The starting design, an 80-residue minibinder, lay against the bacterial ribosome maturation factor RimM.

Target sequence: MTKPTNIHIGHCTSPHGIKGEFSFVLYNFDDSVLEDGMTLTLTPRSPESSVPQDGKEFKIKTIRIGNKAIATLEGVSDRNTVEAMIPFDIYLAREAFPETEDDEYYVNDLLGLEVYHYYTKSLLGRVMDFYENGAQIVLKIKTDKEIIEVLFLNQYIPVVDIEGGRLEIIPPIFVE

Starting binder sequence: QLLNSDNARLALFIQPDEFKGKKLFDIHVFVEGSIDFLKAAIIIDKKTGDVEVFFPNNPNKSFVLSKKQIKKIVEVVKKQ

Backbone model:
Amino acid sequence: MTKPTNIHIGHCTSPHGIKGEFSFVLYNFDDSVLEDGMTLTLTPRSPESSVPQDGKEFKIKTIRIGNKAIATLEGVSDRNTVEAMIPFDIYLAREAFPETEDDEYYVNDLLGLEVYHYYTKSLLGRVMDFYENGAQIVLKIKTDKEIIEVLFLNQYIPVVDIEGGRLEIIPPIFVE
Amino acid sequence: QLLNSDNARLALFIQPDEFKGKKLFDIHVFVEGSIDFLKAAIIIDKKTGDVEVFFPNNPNKSFVLSKKQIKKIVEVVKKQ
């Protein structure tokens, strides 16, 4: 069994309009690499999703990226089919990403930034390091008590303000 | 790699959501000492209180959760 290198890039819980469009929520701080003709792997987010439990590949027919990502998929042309497919997670093969050797440079700008709790606005600590697991970047944040690790995804790091010198995170809940 | 999962600390990244009359808790489960995560969903019917644990196919999965760990995760989610 090959170890998959599919990157979790977002999810979808909403149709857009009545003509078979999806409203994608995309997580990455890099702007979307998605273009017409790319192949996504979708997996169900809930057992009610018509997407097969093992996942299924779909080709993007059209996508437009602005404040929101609105997409259509080949073979999906009506709202009823879209509604049956949601909610799902969206993955893109690592090989589909453009070659970028400068991602490490951008993430290096995060080192030393103050880290605040997104909801309480309290100072939690500072970014001390990061690493990449081949698919996702993980920040190491030094707090008063320990170093915690946080996935570098918009849903867990809603605010990245390099000029203001801060991040805001939704920290994990630990279970022993 | 084989981990002693019973002793591992888990980091839960929980995103609350709703879908068709159910609370849906989208979760990334991160095992301390591992660089990988597992996607899961905890789904609670608002009317009946029925709880369903759903593990979609995890393309990057490098570990599995024990029944004990799953029970602990459900308990944490119910307090949210």
């Amino acid at each position: 069994m090959t170890k998959p290198t599919n990157i979790h890039i977002g999810h979808c819980t909403s149709p857009h309009g009545i003509k078979g469009e999806f409203s994608f929520v995309l997580y990455n701080f890099d702007d979307s690499v998605l273009e017409d003709g790319m192949t996504l792997t979708l997996t169900p987010r809930s057992p009610e999703s018509s997407v097969p439990q093992d996942g299924k590949e779909f080709k993007i027919k059209t996508i437009r990226i602005g404040n929101k990502a609105i997409a259509t998929l080949e073979g999906v042309s009506d709202r009823n089919t879209v509604e049956a497919m949601i909610p799902f997670d969206i993955y893109l093969a690592r090989e589909a990403f453009p070659e970028t050797e400068d991602d490490e440079y951008y993430v290096n700008d995060l080192l030393g930034l103050e880290v605040y709790h997104y909801y309480t606005k309290s100072l939690l600590g500072r970014v001390m390091d990061f690493y990449e697991n081949g698919a996702q970047i993980v920040l190491k944040i030094k707090t008063d008590k320990e170093i915690i690790e946080v996935l570098f995804l918009n849903q867990y790091i809603p605010v990245v303000d390099i000029e203001g010198g801060r991040l805001e995170i939704i920290p994990p809940i630990f279970v022993e | 790699q084989l981990l002693n999962s019973d002793n591992a600390r888990l980091a839960l990244f929980i995103q609350p959501d709703e879908f068709k009359g159910k609370k849906l808790f989208d979760i990334h489960v991160f095992v301390e000492g591992s660089i990988d995560f597992l996607k899961a969903a905890i789904i609670i019917d608002k009317k009946t209180g029925d709880v369903e644990v759903f593990f979609p196919n995890n393309p990057n999965k490098s570990f599995v959760l024990s029944k004990k760990q799953i029970k602990k995760i459900v308990e944490v989610v119910k307090k949210q």

All structures and outcomes here were predicted by a model, not measured. In the binder's first strand, Leu10 and Leu12 paired through their backbones with target Val175 and Ile173, while Phe13 rested among target Val150, Tyr156 and Pro172. Binder Asp17 and Asp26 formed salt bridges with target Arg45, and binder Phe54 covered target Pro44 to Pro47. Each candidate was made from the parent, the best design up to that point, and compared with it.

With F13N and K39N, predicted affinity was lower. In the first strand, Asn13 kept its backbone hydrogen bond to target Tyr156 but lost the ring's contacts with Val150 and Pro172. In the third, Asn39 traded a salt bridge with target Asp89 for hydrogen bonds to His8 and Tyr91. Either loss could have mattered.

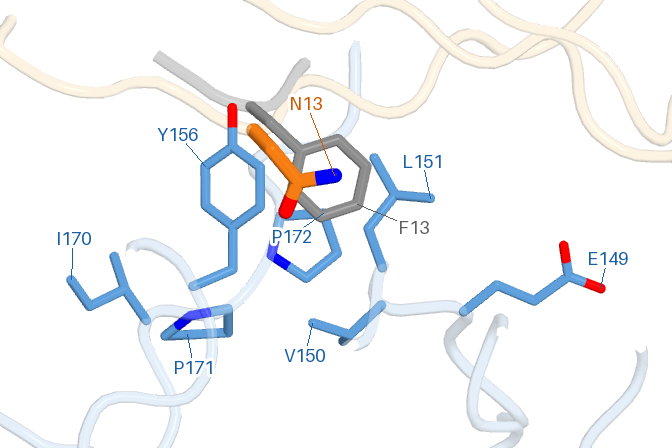
F13N near target Val150, Tyr156 and Pro172, with the old side chain gray, the new one orange and target residues blue. These views use one predicted model apiece and draw its polar contacts as dashes; only those that persist from model to model count as bonds in the text.

A8Y, R9L and K22E were a large predicted setback, leaving no reliable placement for the binder. Ala8 had only grazed target Val175, but Arg9 and Lys22 had formed salt bridges with target Glu146 and Glu48. Removing both positive charges probably hurt.

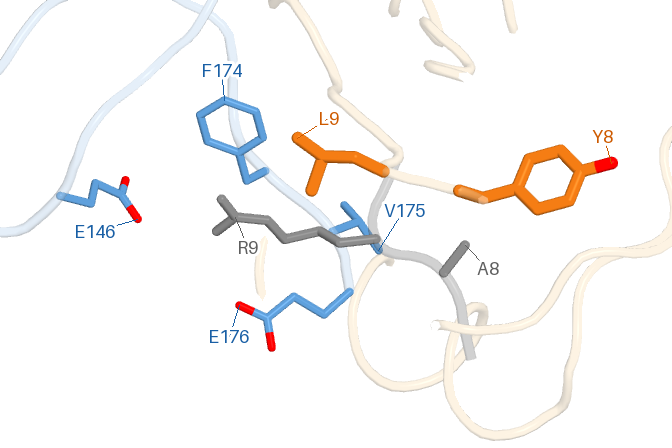
R9L and A8Y near target Glu146, Phe174, Val175 and Glu176.

F13Y decreased predicted binding. Tyr13 gained a hydrogen bond to the backbone of target Leu151 but lost the Val150 contact and the backbone bond to Tyr156. This largely nonpolar site seemed to suit a ring without a hydroxyl.

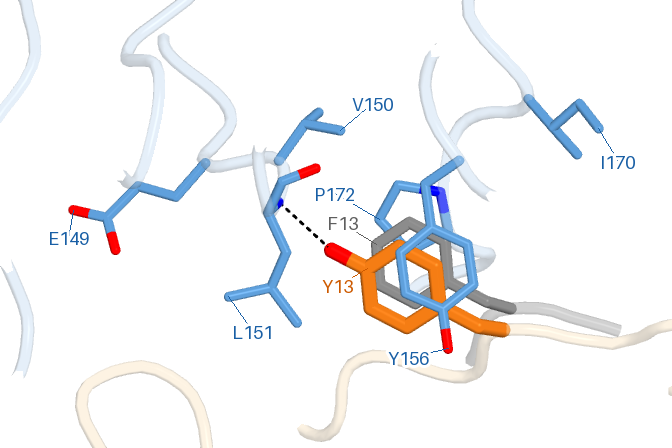
F13Y beside target Val150, Leu151, Tyr156 and Pro172.

F54W with K72A raised modelled affinity, and this candidate became the parent. In the fourth strand, Trp54 still covered target Pro44 to Pro47 and also reached Gln53. In the helix, Ala72 gave up lysine's contacts with target Glu176 and only brushed Val175. The broader ring was a plausible source of the gain, though neither edit was tried alone.

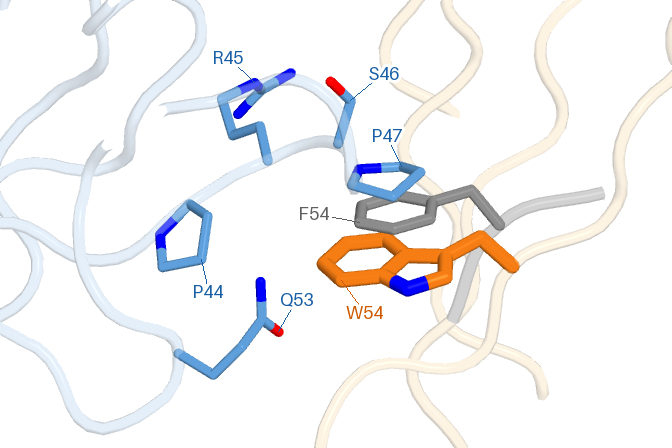
F54W against target Pro44, Arg45, Ser46, Pro47 and Gln53.

The computed verdict on A11M, L24G and E52D was a heavy loss, and the complex could not be modelled with confidence. Ala11 had fitted against target Pro172 and Phe174, Leu24 had met Pro87, and Glu52 had skimmed Pro47. Methionine may have crowded the first site, or glycine loosened the second strand.

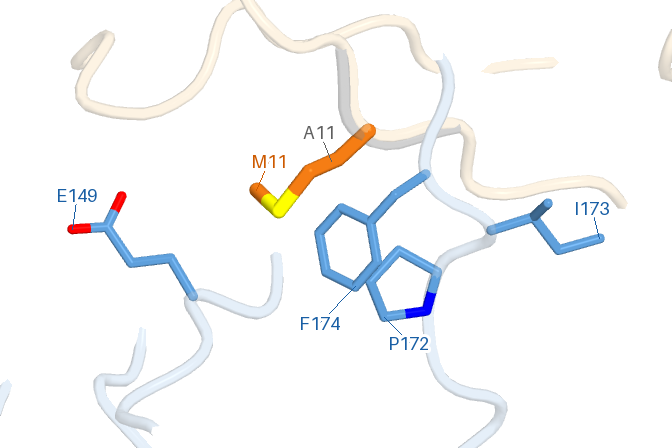
A11M laid onto the parent's pose, near target Pro172, Ile173 and Phe174.

Following L12W, the complex was predicted to be far less stable, with no dependable pose. Leu12 had paired with the backbone of target Ile173 and leaned on Val175. Tryptophan was probably too bulky for that position.

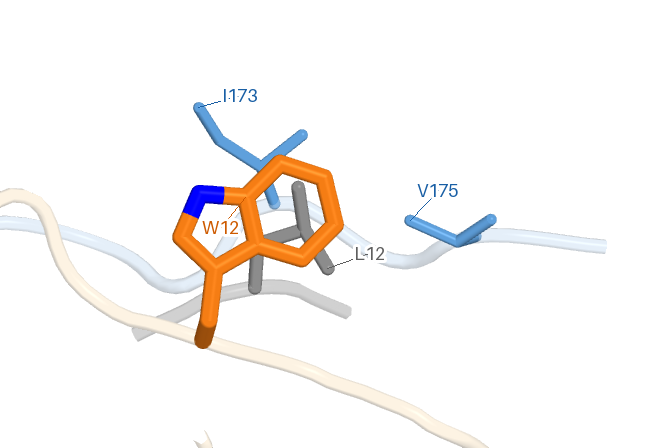
L12W beside target Ile173 and Val175.

For N57D, predicted affinity was higher, and the edit passed into the parent. This loop residue had only grazed target Asp54, and as aspartate it lightly touched Gln53 as well. Such faint contacts did not explain the gain.

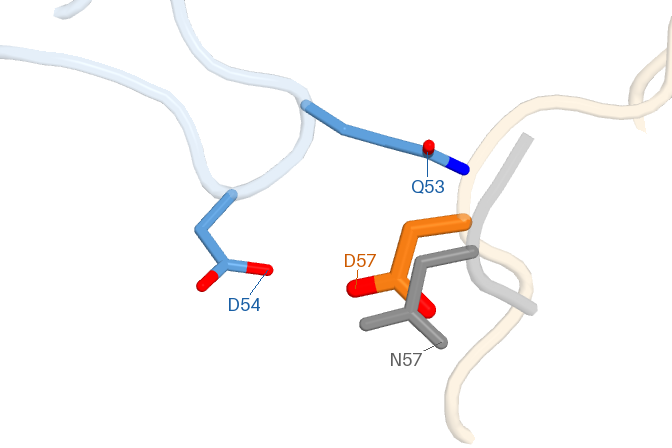
N57D near target Gln53 and Asp54.

L12Y and A72L amounted to a major predicted setback. Tyr12 preserved the backbone pairing and Leu72 made firmer contact with target Val175. Nearby, however, binder Arg9 lost target Glu146, Ala11 lost Pro172 and Phe13 lost Val150. Added bulk may have shifted the strand.

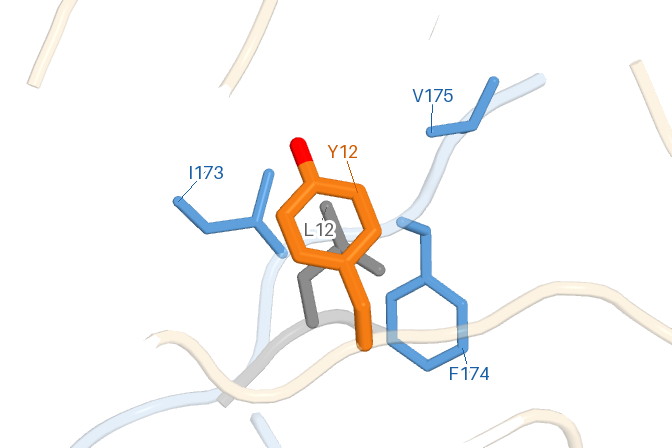
L12Y beside target Ile173, Phe174 and Val175.

F13Y, F19Y and D26G brought a decrease in predicted binding. Tyr13 again lost target Val150, along with Leu151. Tyr19, at the end of the first strand, hydrogen-bonded to the backbone of target Ile86, while Gly26 surrendered contacts with target Arg45 and Gln155. The result agreed with that of F13Y alone.

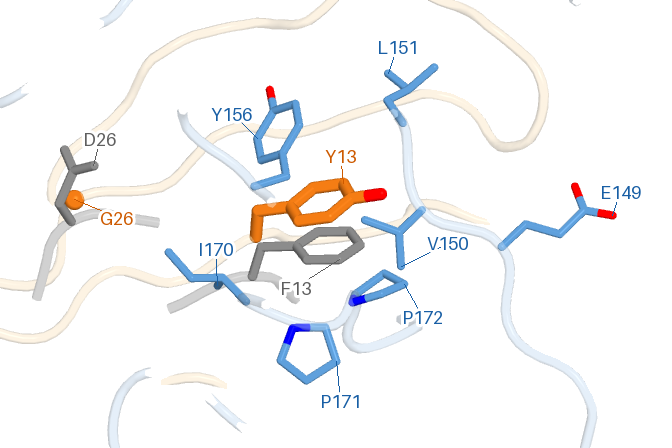
The F13Y and D26G candidate, shown around target Val150, Leu151, Tyr156 and Pro172.

V64T reduced modelled affinity relative to the parent. Neither residue made lasting target contact from this loop. Binder Lys20 and Glu32 lost hydrogen bonds to the backbones of target Glu83 and Glu149, but the link to the edit was unclear.

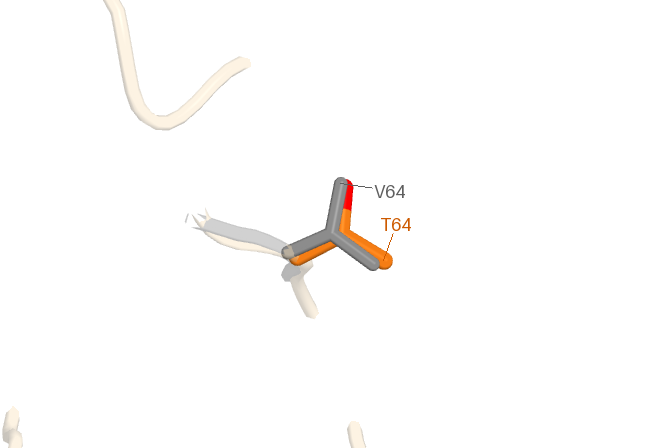
V64T, with no target residue close enough to be drawn.

D26T was judged a large loss in predicted affinity. In the second strand, Thr26 hydrogen-bonded to target Arg45 and removed a negative charge near Asp89, but dropped the bond to Gln155. Further along, binder Glu32 and Gly33 lost target Glu149, and Phe37 lost Gln136. In this parent, the edit seemed to disturb more than its own site.

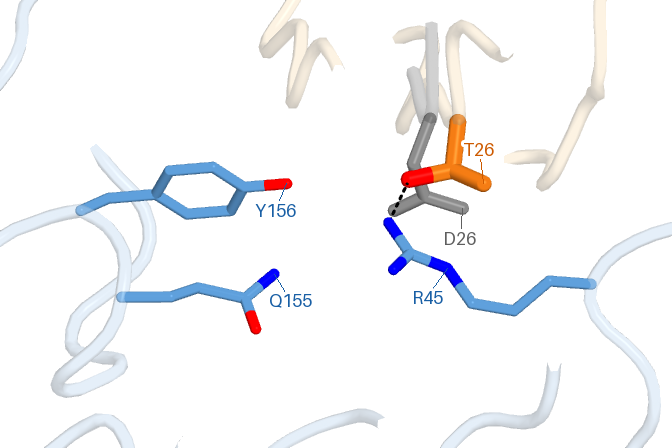
D26T near target Arg45, Gln155 and Tyr156.

After F19T, V64T and A72K, the modelled complex was about equally stable, and the parent was kept. Thr19 left target Glu48, stayed on Pro87 and hydrogen-bonded to the backbone of target Thr13. Lys72 regained target Glu176, while Thr64 remained out of contact. The new bonds may have offset the cost of V64T.

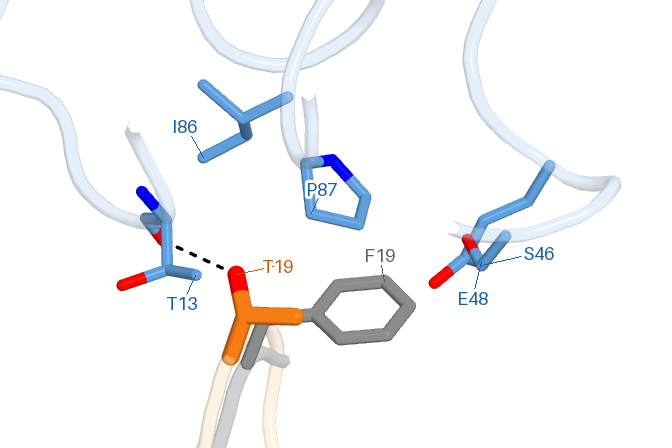
F19T among target Thr13, Glu48, Ile86 and Pro87.

With L12N and D17R, predicted affinity was far lower and no trustworthy pose emerged. Asn12 put a polar group where leucine had met target Val175. Arg17 replaced the acidic partner of target Arg45 with a like charge. Either could have undone the fit.

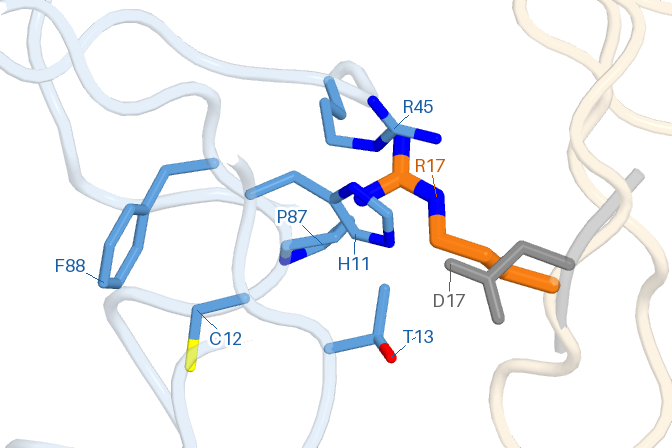
D17R laid onto the parent's pose, near target His11, Thr13 and Arg45.

L24W, S34A and F37A were a severe predicted setback. Trp24 moved from target Pro87 to Ser46 and Glu48. In the following loop, position 34 stayed marginal, while Ala37 lost target Gln136 and scarcely reached Leu151. Binder Gln15 also lost hydrogen bonds to target Tyr27, Arg45 and Gln155, suggesting a wider rearrangement.

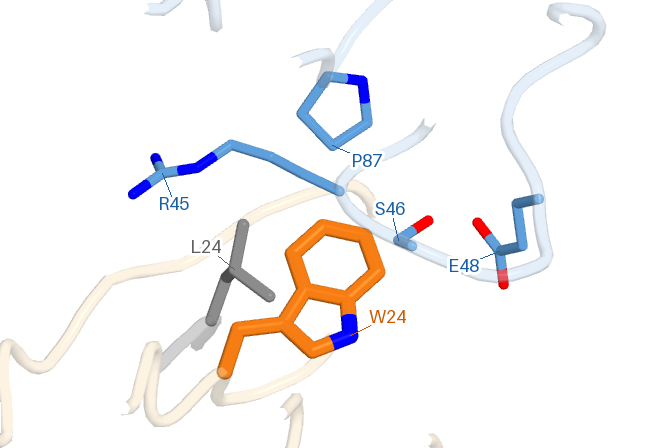
L24W near target Arg45, Ser46, Glu48 and Pro87.

K39P sharply decreased predicted binding. Lysine had formed a salt bridge with target Asp89 and a hydrogen bond with Tyr91, whereas proline merely rested against Asp89. Lacking a backbone NH, proline may also have distorted the third strand.

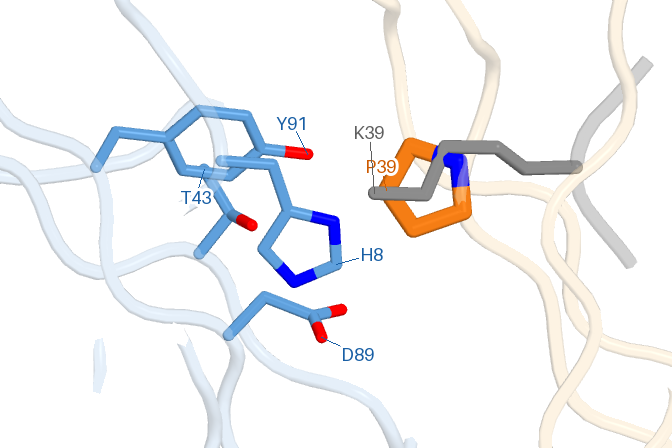
K39P near target His8, Asp89 and Tyr91.

Under R9F, I14M and D26N, modelled affinity fell far below the parent's. Phe9 exchanged the salt bridge with target Glu146 and contact with Phe174 for contact with Glu176. Met14 settled on target Ile173, and Asn26 hydrogen-bonded to Arg45 but lost Gln155. The new contacts apparently did not repay the losses.

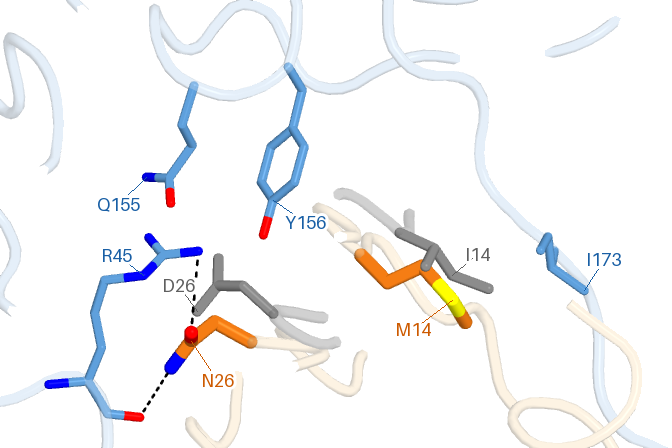
D26N and I14M near target Arg45, Gln155, Tyr156 and Ile173.

The computed verdict on D17Y was a loss. Tyr17 lay against target Thr13 and Pro87, but gave up the salt bridge with Arg45 and the hydrogen bond with His11. A small acidic residue seemed better suited to these polar neighbours.

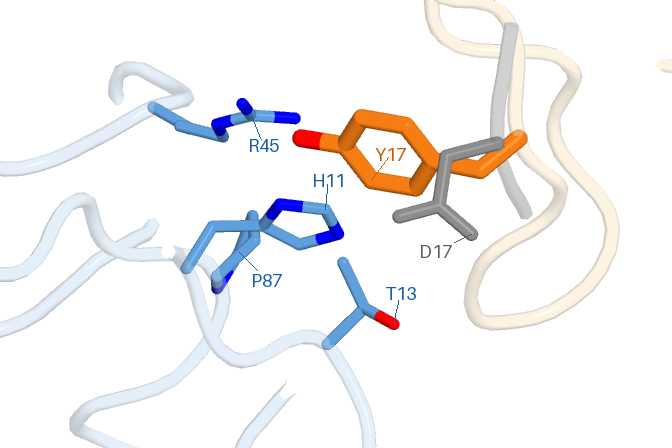
D17Y among target His11, Thr13, Arg45 and Pro87.

Following F19T, D26T and H28D, the complex was predicted to be more stable, and the candidate replaced the parent. Thr19 again bonded to the backbone of target Thr13, and Thr26 both bonded to and lay against target Arg45. Asp28, in the second strand, kept histidine's hydrogen bond to target Tyr156 while releasing Leu151 and Leu153. Since D26T alone had fared so poorly, its effect evidently depended on the accompanying edits. Asp28 might have replaced the nearby negative charge lost with Asp26, but H28D was never tried alone.

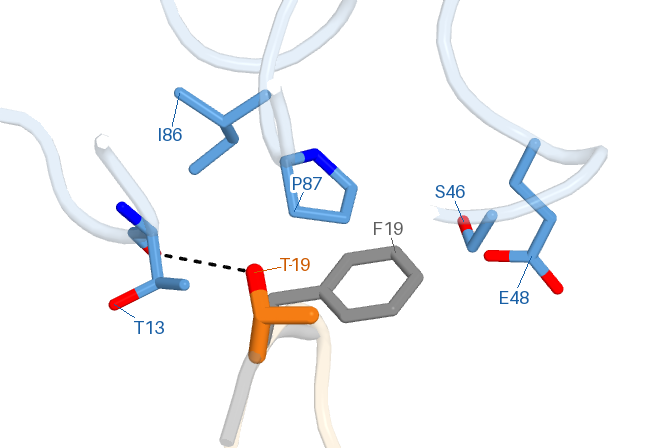
F19T with Thr13, Ser46, Glu48, Ile86 and Pro87 of the target.

That candidate was the best overall, carrying F19T, D26T, H28D, F54W, N57D and K72A. It was predicted to bind far better than the start, with a confidently modelled interface.

Final binder sequence: QLLNSDNARLALFIQPDETKGKKLFTIDVFVEGSIDFLKAAIIIDKKTGDVEVWFPDNPNKSFVLSKKQIKAIVEVVKKQ

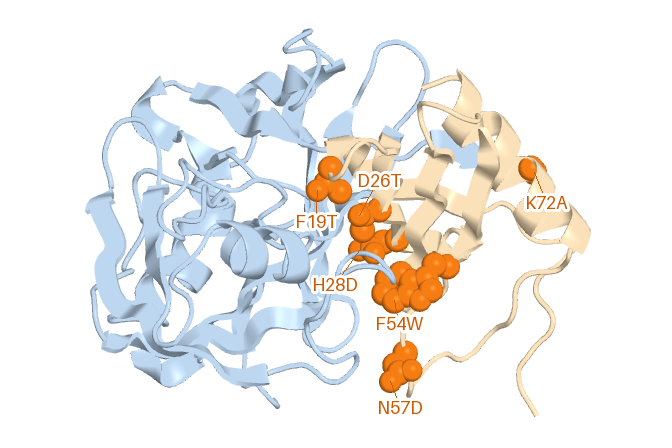
The final complex, with the target pale blue, the binder pale orange and side chains that differ from the start as orange spheres.

Against RimM, the predictions favored a binder strand paired through positions 10 and 12 with target Val175 and Ile173. Along it, they favored leucine at 12, phenylalanine at 13 against target Val150, Tyr156 and Pro172, and aspartate at 17 near target Thr13. Support for the remaining choices came from combined edits: positive charges at 9 and 22 facing target Glu146 and Glu48, tryptophan at 54 over the target's Pro44 to Pro47 stretch, and small polar residues at 19, 26 and 28, introduced together, bonding to target Thr13, Arg45 and Tyr156. Aspartate at 57 and valine at 64 were preferred for reasons the contacts left open. The predictions weighed against large aromatics at 12, tyrosine at 13 or 17, proline at 39, and threonine at 26 on its own.